Q: The target is an archaeal class IV adenylate cyclase: MQRSLKNNLEIEIKARVQSLQDVEKKIIEMGGIFVREELQEDEYFSHPCRDFANTDEALRLRKNGSNIILTYKGKRIDNITKTREEYEAIVNREIREILIKLGFSPFASISKTRKIYILGDIEISLDNVKELGSFVEIETHGDYKDGKERIMDLAKKLSLGNLEKRSYLEMVVNKDG

The starting design is a 72-residue minibinder: MSEEEERRLEAIAREVIEEYKGEFFKAKTLEEKQRLYDILEKEYNLTPRELRRLILILAERLEEIKAEMAEQ

Backbone model:
Amino acid sequence: MQRSLKNNLEIEIKARVQSLQDVEKKIIEMGGIFVREELQEDEYFSHPCRDFANTDEALRLRKNGSNIILTYKGKRIDNITKTREEYEAIVNREIREILIKLGFSPFASISKTRKIYILGDIEISLDNVKELGSFVEIETHGDYKDGKERIMDLAKKLSLGNLEKRSYLEMVVNKDG
Amino acid sequence: MSEEEERRLEAIAREVIEEYKGEFFKAKTLEEKQRLYDILEKEYNLTPRELRRLILILAERLEEIKAEMAEQ
């Protein structure tokens, strides 16, 4: 079996934007394909024995309509992109109590409306994030060098100049006050 | 995505086109398109990543079908 390097790596950038509608228009003009618009209600959990802030890890439970998705995000390996390992599983409502019984504790919540487009293998998210504002995320998976080059090129074409290095979680916990 | 996962999604796409292409051609709004995608997600028990890949395959194949109809 041949294993491709970094198959589980998510390569992502985030930019703060003034108008989601202006960016959306450009995406459509470039042939972007609409996927969905959804309300995402995210809850983040702390580990009972590891300090996720120090290890740069995250555990998130996301509700988006009828789906509940548990996501683990590993340490970021790049300061420009938010490249990291990511694992997701569709779960049912019992997962929250299971996590609590295992010693995980909820500590932050984020609510946003996300509109999702795809352009080839690149996913583009137009986010209106409650209390944080409007953002665009561009992500792909696979080979780091090729993926990074492609998402940075797209960001340039979309005129995304105000890159945000912080995750939404970091913005919420550091929002202050 | 593995070669096996891709083949599964391509087989699903063929079935979807056979059963739903009329509905896809009639869907005018983003809400109508999303409703169809939600149905497929549940019917085939797709992960978000699988759904996105399926949508790309469907878009390509539906454009091919539309182009063939225009030639005739």
């Amino acid at each position: 079996m041949q294993r491709s390097l970094k198959n589980n790596l998510e390569i992502e950038i985030k930019a703060r934007v003034q108008s989601l509608q202006d960016v959306e228009k450009k995406i459509i003009e470039m042939g972007g394909i609409f996927v969905r618009e959804e309300l995402q209600e995210d809850e983040y959990f702390s580990h009972p024995c590891r300090d996720f802030a120090n290890t740069d890890e995250a555990l998130r439970l996301r509700k988006n309509g009828s789906n509940i998705i548990l996501t683990y995000k590993g340490k970021r390996i790049d300061n420009i992109t938010k490249t990291r390992e990511e694992y997701e599983a569709i779960v049912n409502r019992e997962i929250r109590e299971i996590l609590i019984k295992l010693g995980f504790s909820p500590f932050a919540s984020i609510s946003k409306t996300r509109k999702i487009y795809i352009l080839g293998d690149i996913e583009i998210s137009l986010d209106n994030v409650k209390e944080l504002g409007s953002f665009v995320e561009i992500e792909t998976h696979g080979d780091y060098k090729d993926g990074k080059e492609r998402i940075m090129d797209l960001a340039k074409k979309l005129s995304l100049g105000n890159l945000e290095k912080r995750s939404y979680l970091e913005m919420v916990v550091n929002k202050d006050g | 995505m593995s070669e096996e996962e891709e083949r599964r999604l391509e087989a699903i796409a063929r079935e979807v086109i056979e059963e739903y292409k009329g509905e896809f051609f009639k869907a005018k709004t983003l809400e109508e398109k999303q409703r169809l995608y939600d149905i497929l997600e549940k019917e085939y028990n797709l992960t978000p990543r699988e759904l996105r890949r399926l949508i790309l395959i469907l878009a390509e194949r539906l454009e091919e079908i539309k182009a063939e109809m225009a030639e005739q």

How does it sit?

A: Every structure and binding outcome here is a computational prediction, not a measurement. Binder helices 2 and 3 lie across the target's strands. From helix 2, L30 meets target F34, Y37 meets V35, and Q34 rests on R36 while hydrogen-bonding to the E37 backbone. Binder D38 and E41 form salt bridges with target R36, and E41 hydrogen-bonds to N67. From helix 3, R52 pairs with target E123 and touches I118, I55 covers V35 and I118, and L56 meets G120.

Q: Besides those Q34 contacts, R49 in binder helix 3 grazes target H141. Will the target be bound less tightly after Q34->H and R49->T?

A: Yes, far less tightly, by prediction. No reliable pose emerges. Losing the glutamine's backbone hydrogen bond may matter, but the two mutations cannot be separated.

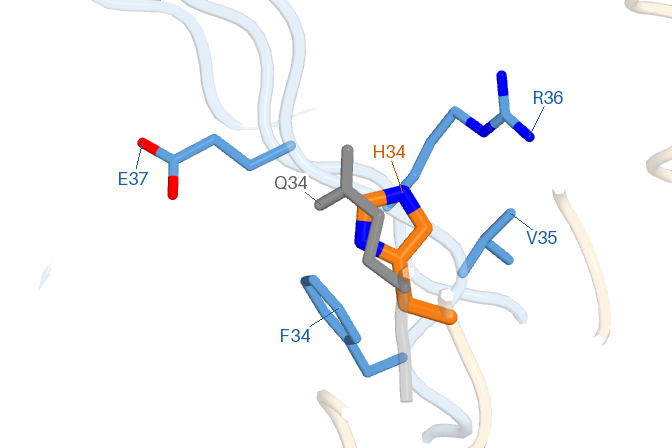
Q34->H beside target F34, V35, R36 and E37, with the old side chain gray, the new one orange and target residues blue. Here and below, any dashes link polar atoms that lie close in one sampled model; the discussion ignores those that don't recur across predictions.

Q: L51 in binder helix 3 only brushes target R36. Would L51->Y hurt the binder's grip?

A: No, it is predicted to improve it, and this design becomes the incumbent. Y51 lies against target V35 and R36, hydrogen-bonding to R36 and the V35 backbone. Its ring and hydroxyl probably suit an exposed strand offering both nonpolar surface and polar partners, outweighing the lost packing of binder Y37 on V35 and I55 on I118.

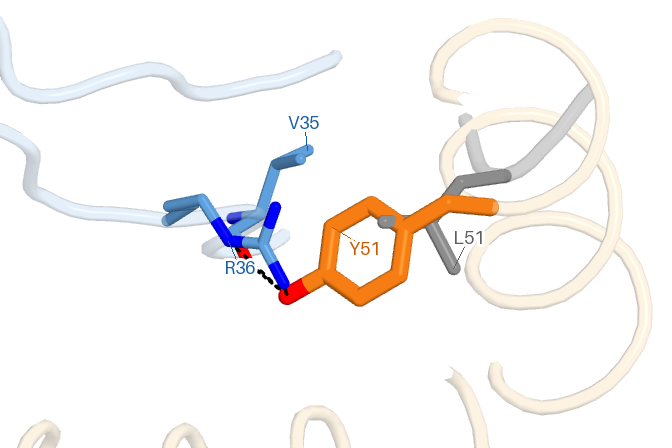
L51->Y beside target V35 and R36.

Q: Binder L30 rests on target F34, and Y37 now just skims F34 and V35. With L30->R and Y37->R, is binding tightened or loosened?

A: Greatly loosened, by the look of the prediction, with no dependable pose. Two new positive charges may sit poorly by this nonpolar patch, though neither can be blamed alone.

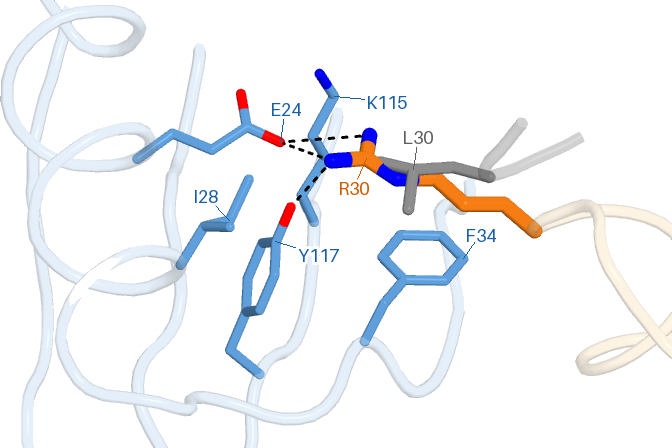
L30->R among target E24, F34, K115 and Y117.

Q: Binder L30 contacts target F34, and A59 in helix 3 contacts target I33. L30->W with A59->M: keep or toss?

A: Toss; predicted binding worsens. Both side chains grow, so crowding is plausible, but there is no trustworthy pose to confirm it.

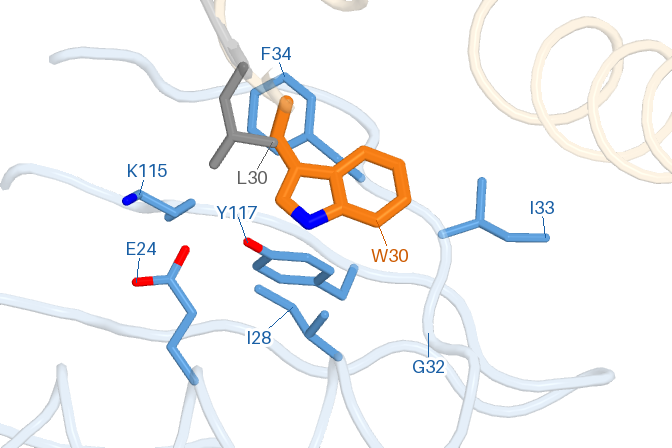
L30->W laid onto the earlier design's pose, near target I33, F34 and Y117.

Q: Does L30->N alone, at that same contact with target F34, improve binding?

A: Yes, in the prediction, and it joins Y51 in the incumbent. N30 still leans on F34, so the contacts don't explain the gain. A small amide may suit the polar groups nearby.

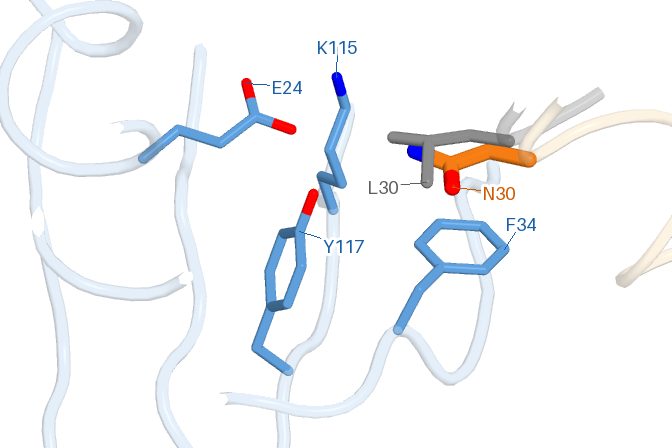
L30->N among target E24, F34, K115 and Y117.

Q: Binder Q34 touches target F34 and R36 and bonds to the E37 backbone, while I55 covers target V35. Is Q34->W with I55->W enhancing, neutral or detrimental for affinity?

A: Strongly detrimental, as computed. The binder finds no convincing placement, perhaps because two bulky rings cannot fit against the strand.

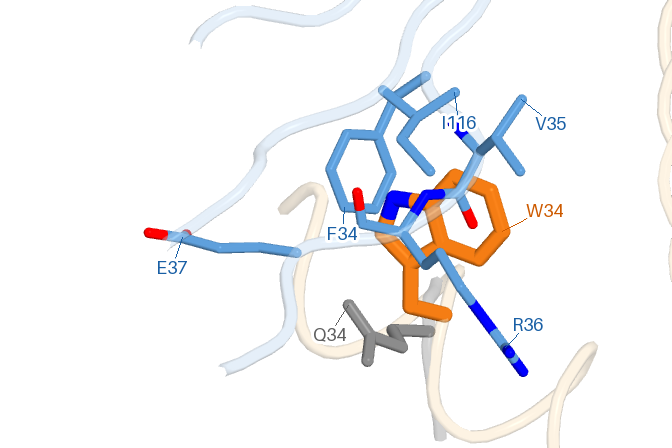
Q34->W laid onto the earlier design's pose, near target F34, V35, R36 and E37.

Q: Binder Y37 makes only glancing contact with target F34 and V35. Will the target be bound less tightly after Y37->R alone?

A: Yes, predicted binding is far weaker. R37 hydrogen-bonds to the target F34 backbone, and binder E41 regains a bond to N67. However, binder Y51 loses its bond to the V35 backbone and R52 comes off I118. The arginine seems to gain its contact at the expense of better ones.

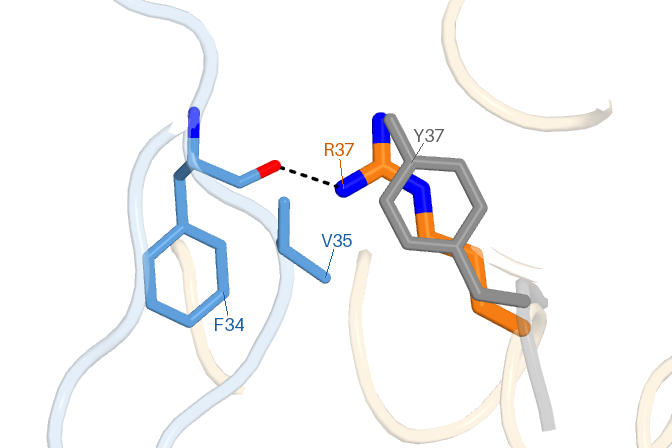
Y37->R beside target F34 and V35.

Q: In binder helix 3, L56 now grazes target I33 and G120, and A59 sits on I33. Would L56->I with A59->H hurt the grip?

A: No, the modelled grip improves, and both enter the incumbent. I56 reaches target I118, H59 stays on I33, and binder P48 gains contact with I90. Helix 3 probably fits these hydrophobic residues more snugly, though neither mutation earns the credit alone.

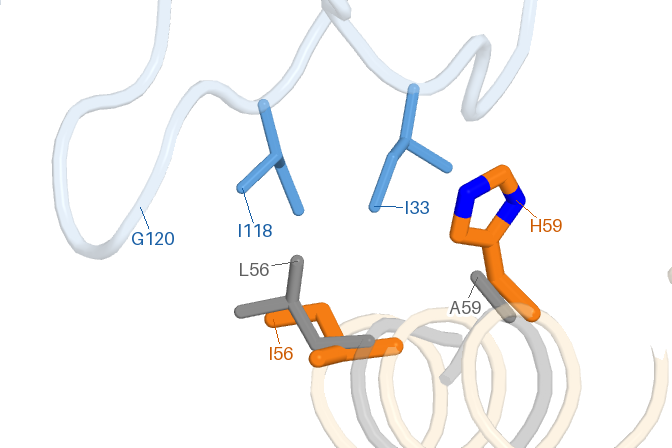
L56->I and A59->H beside target I33, I118 and G120.

Q: K28, in a binder loop, has no lasting target contact. With K28->E, is binding tightened or loosened?

A: Seemingly neither, by prediction, so the incumbent stays. Binder T47 picks up contact with target I90, but E28 remains off the interface, which probably explains why reversing its charge matters so little.

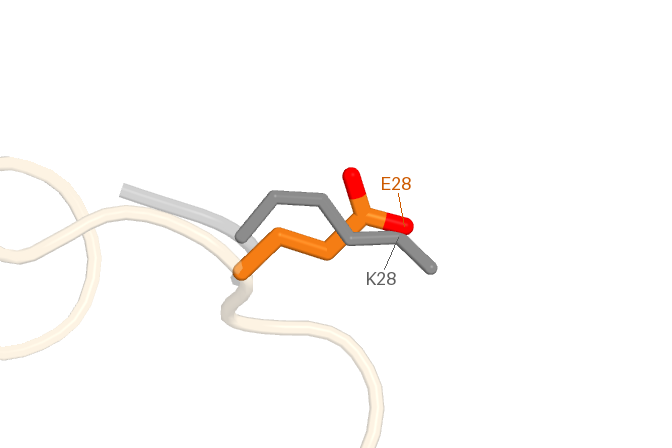
K28->E, with no target residue close enough to draw.

Q: Binder I56 lies against target I118. I56->V: keep or toss?

A: Keep; computed binding improves, making this the incumbent. V56 holds the same contact, so the cause is unclear. Valine retains isoleucine's branching with one carbon fewer and may fit more easily.

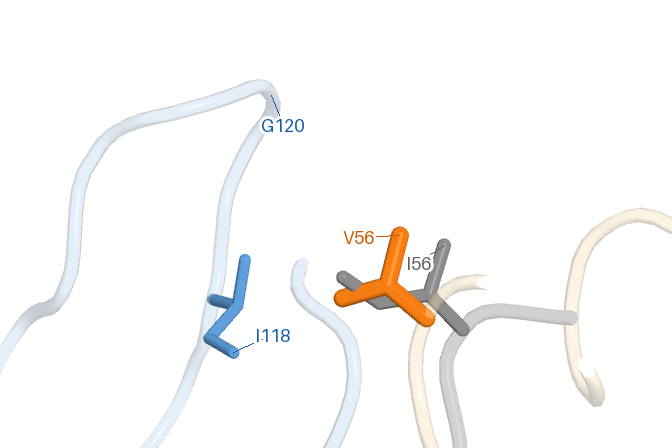
I56->V beside target I118 and G120.

Q: Binder N30 touches target F34 and by now also hydrogen-bonds to Y117. Does N30->I improve binding?

A: No, it makes predicted binding far worse. I30 still meets F34, but the Y117 bond is gone, and binder P48 leaves target I90. Since asparagine also beats leucine, this site appears to prefer a small polar group to plain hydrocarbon.

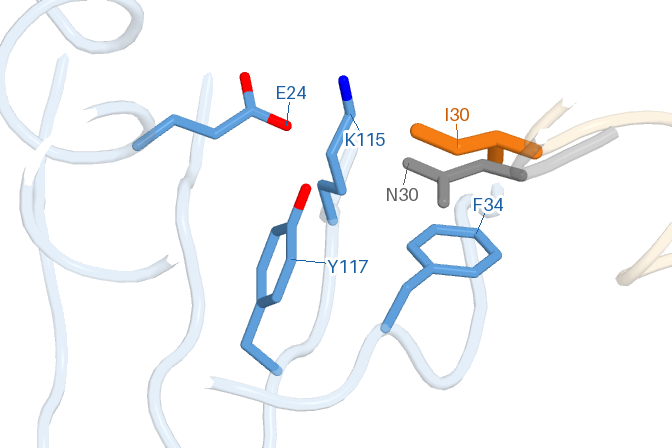
N30->I among target E24, F34, K115 and Y117.

Q: I57 in binder helix 3 makes no consistent target contact. How would you classify the effect of I57->L on affinity?

A: Neutral, as modelled, and it is not carried forward. Binder Q34 adds packing against target E37, but L57 stays out of contact, so a similar side chain presumably serves equally well.

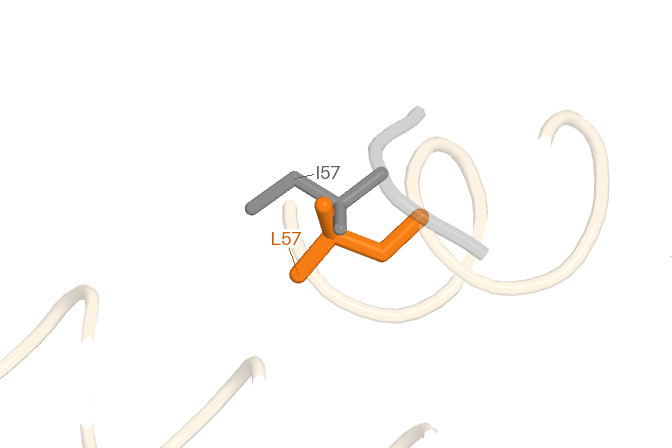
I57->L, with no target residue near enough to show.

Q: Binder Y37 still skims target F34 and V35, while K66 in helix 3 has no steady partner on the target. Will binding be less tight after Y37->R with K66->R?

A: Yes, it is expected to be weaker. R37 bonds to the F34 backbone, and R66 finds no partner. Binder Q34 loses its packing on F34 and Y51 its bond to V35, which casts suspicion on position 37.

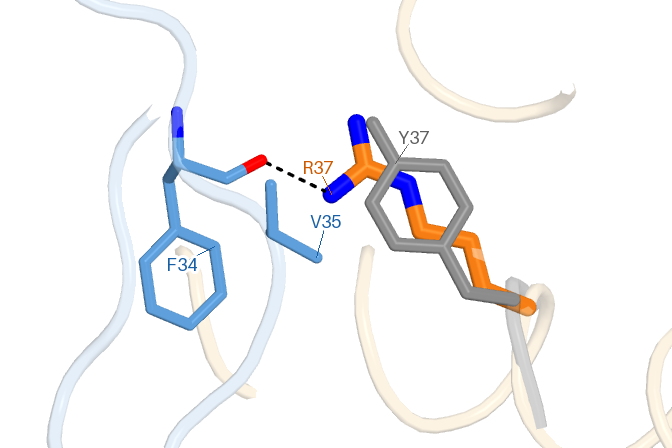
Y37->R next to target F34 and V35.

Q: K42 in binder helix 2 brushes target S66. Would K42->N hurt the grip?

A: No, predicted binding holds steady, and the incumbent is unchanged. N42 has no regular target contact, suggesting that the touch on this target loop contributes little.

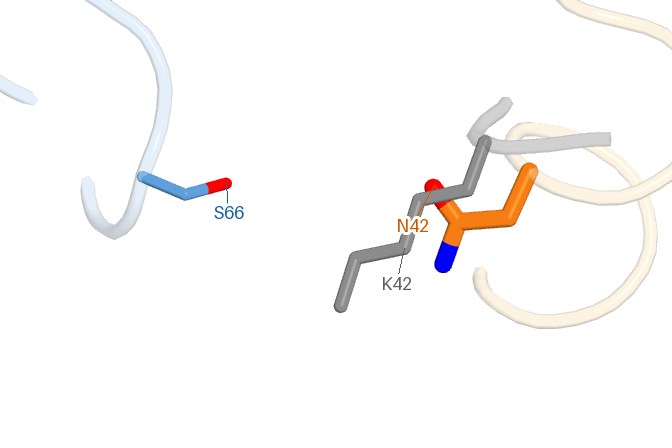
K42->N near target S66.

Q: With only Y37->R on this incumbent, replacing that light contact with target F34 and V35, is binding tightened or loosened?

A: Loosened, according to the prediction, so K66->R is not needed for the loss. R37 again bonds to the F34 backbone, while binder Q34 leaves F34 and Y51 loses its V35 bond. That bond disappears in every reliably placed R37 design, making it a likely cause.

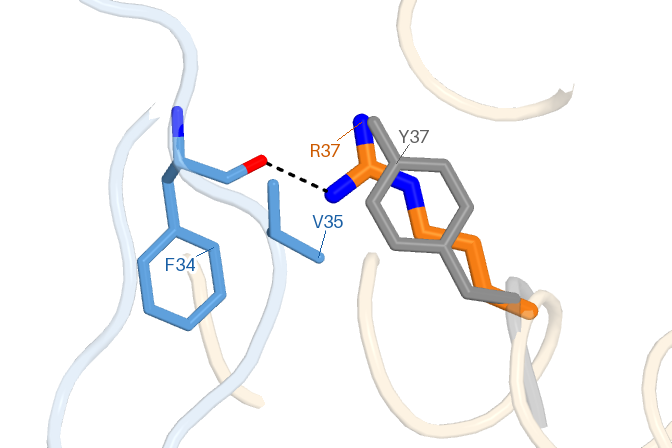
Y37->R alongside target F34 and V35.

Q: Binder Q34 lies against target F34 and R36 and bonds to the E37 backbone. Q34->W alone: keep or toss?

A: Toss; computed binding worsens sharply. W34 touches all three residues but makes no backbone hydrogen bond. Extra surface apparently cannot replace a well-placed amide, which also fits the earlier paired mutations at this position.

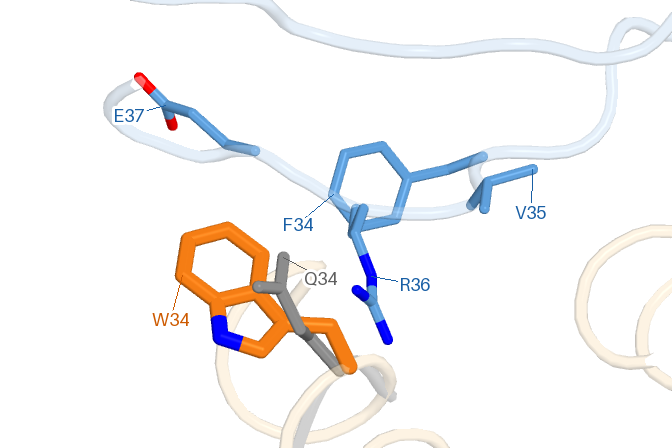
Q34->W beside target F34, V35, R36 and E37.

Q: L46, in a binder loop, only just reaches target I90. Does L46->N improve binding?

A: No, modelled binding is far worse. N46 has no stable target contact, and although binder R49 gains target H141, Y51 loses both its packing and its hydrogen bond with V35. The leucine may help position helix 3.

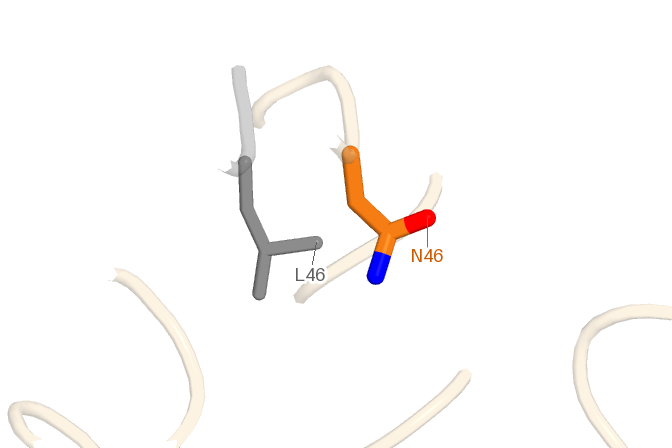
L46->N, with no target residue within drawing range.

Q: Which design is best overall?

A: The one carrying L30->N, L51->Y, L56->V and A59->H. It has a confidently modelled interface and is predicted to bind far better than the start: MSEEEERRLEAIAREVIEEYKGEFFKAKTNEEKQRLYDILEKEYNLTPREYRRLIVILHERLEEIKAEMAEQ

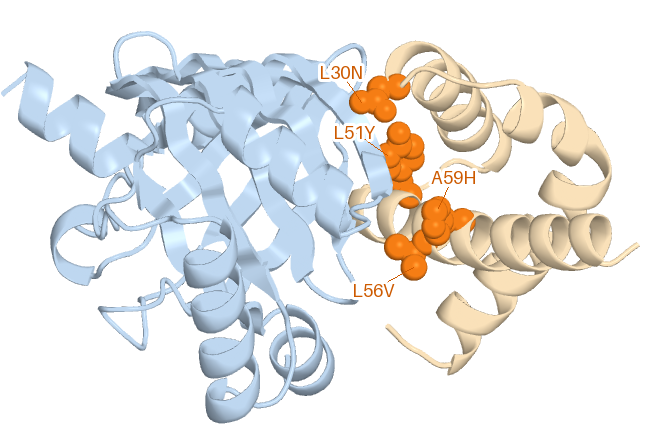
The final complex, with the target pale blue, the binder pale orange and side chains that differ from the start as orange spheres.

Q: What does this target want from a binder?

A: The predictions favor side chains that both pack and hydrogen-bond along the target strand from F34 to E37. That means tyrosine at binder position 51, glutamine at 34, and asparagine at 30, which also reaches target Y117. Binder D38 and E41 complement target R36, and R52 complements E123, though no mutation tests those charges. Compact nonpolar P48, I55 and V56 cover target I90, V35 and I118 respectively, while H59 rests on I33.

The predictions disfavor tryptophan at binder position 34, arginine at 37, isoleucine at 30 and asparagine at 46. Binder Y37 and L46 look worth keeping despite their faint contacts, since the replacements tried cost Y51 its bond to the target backbone.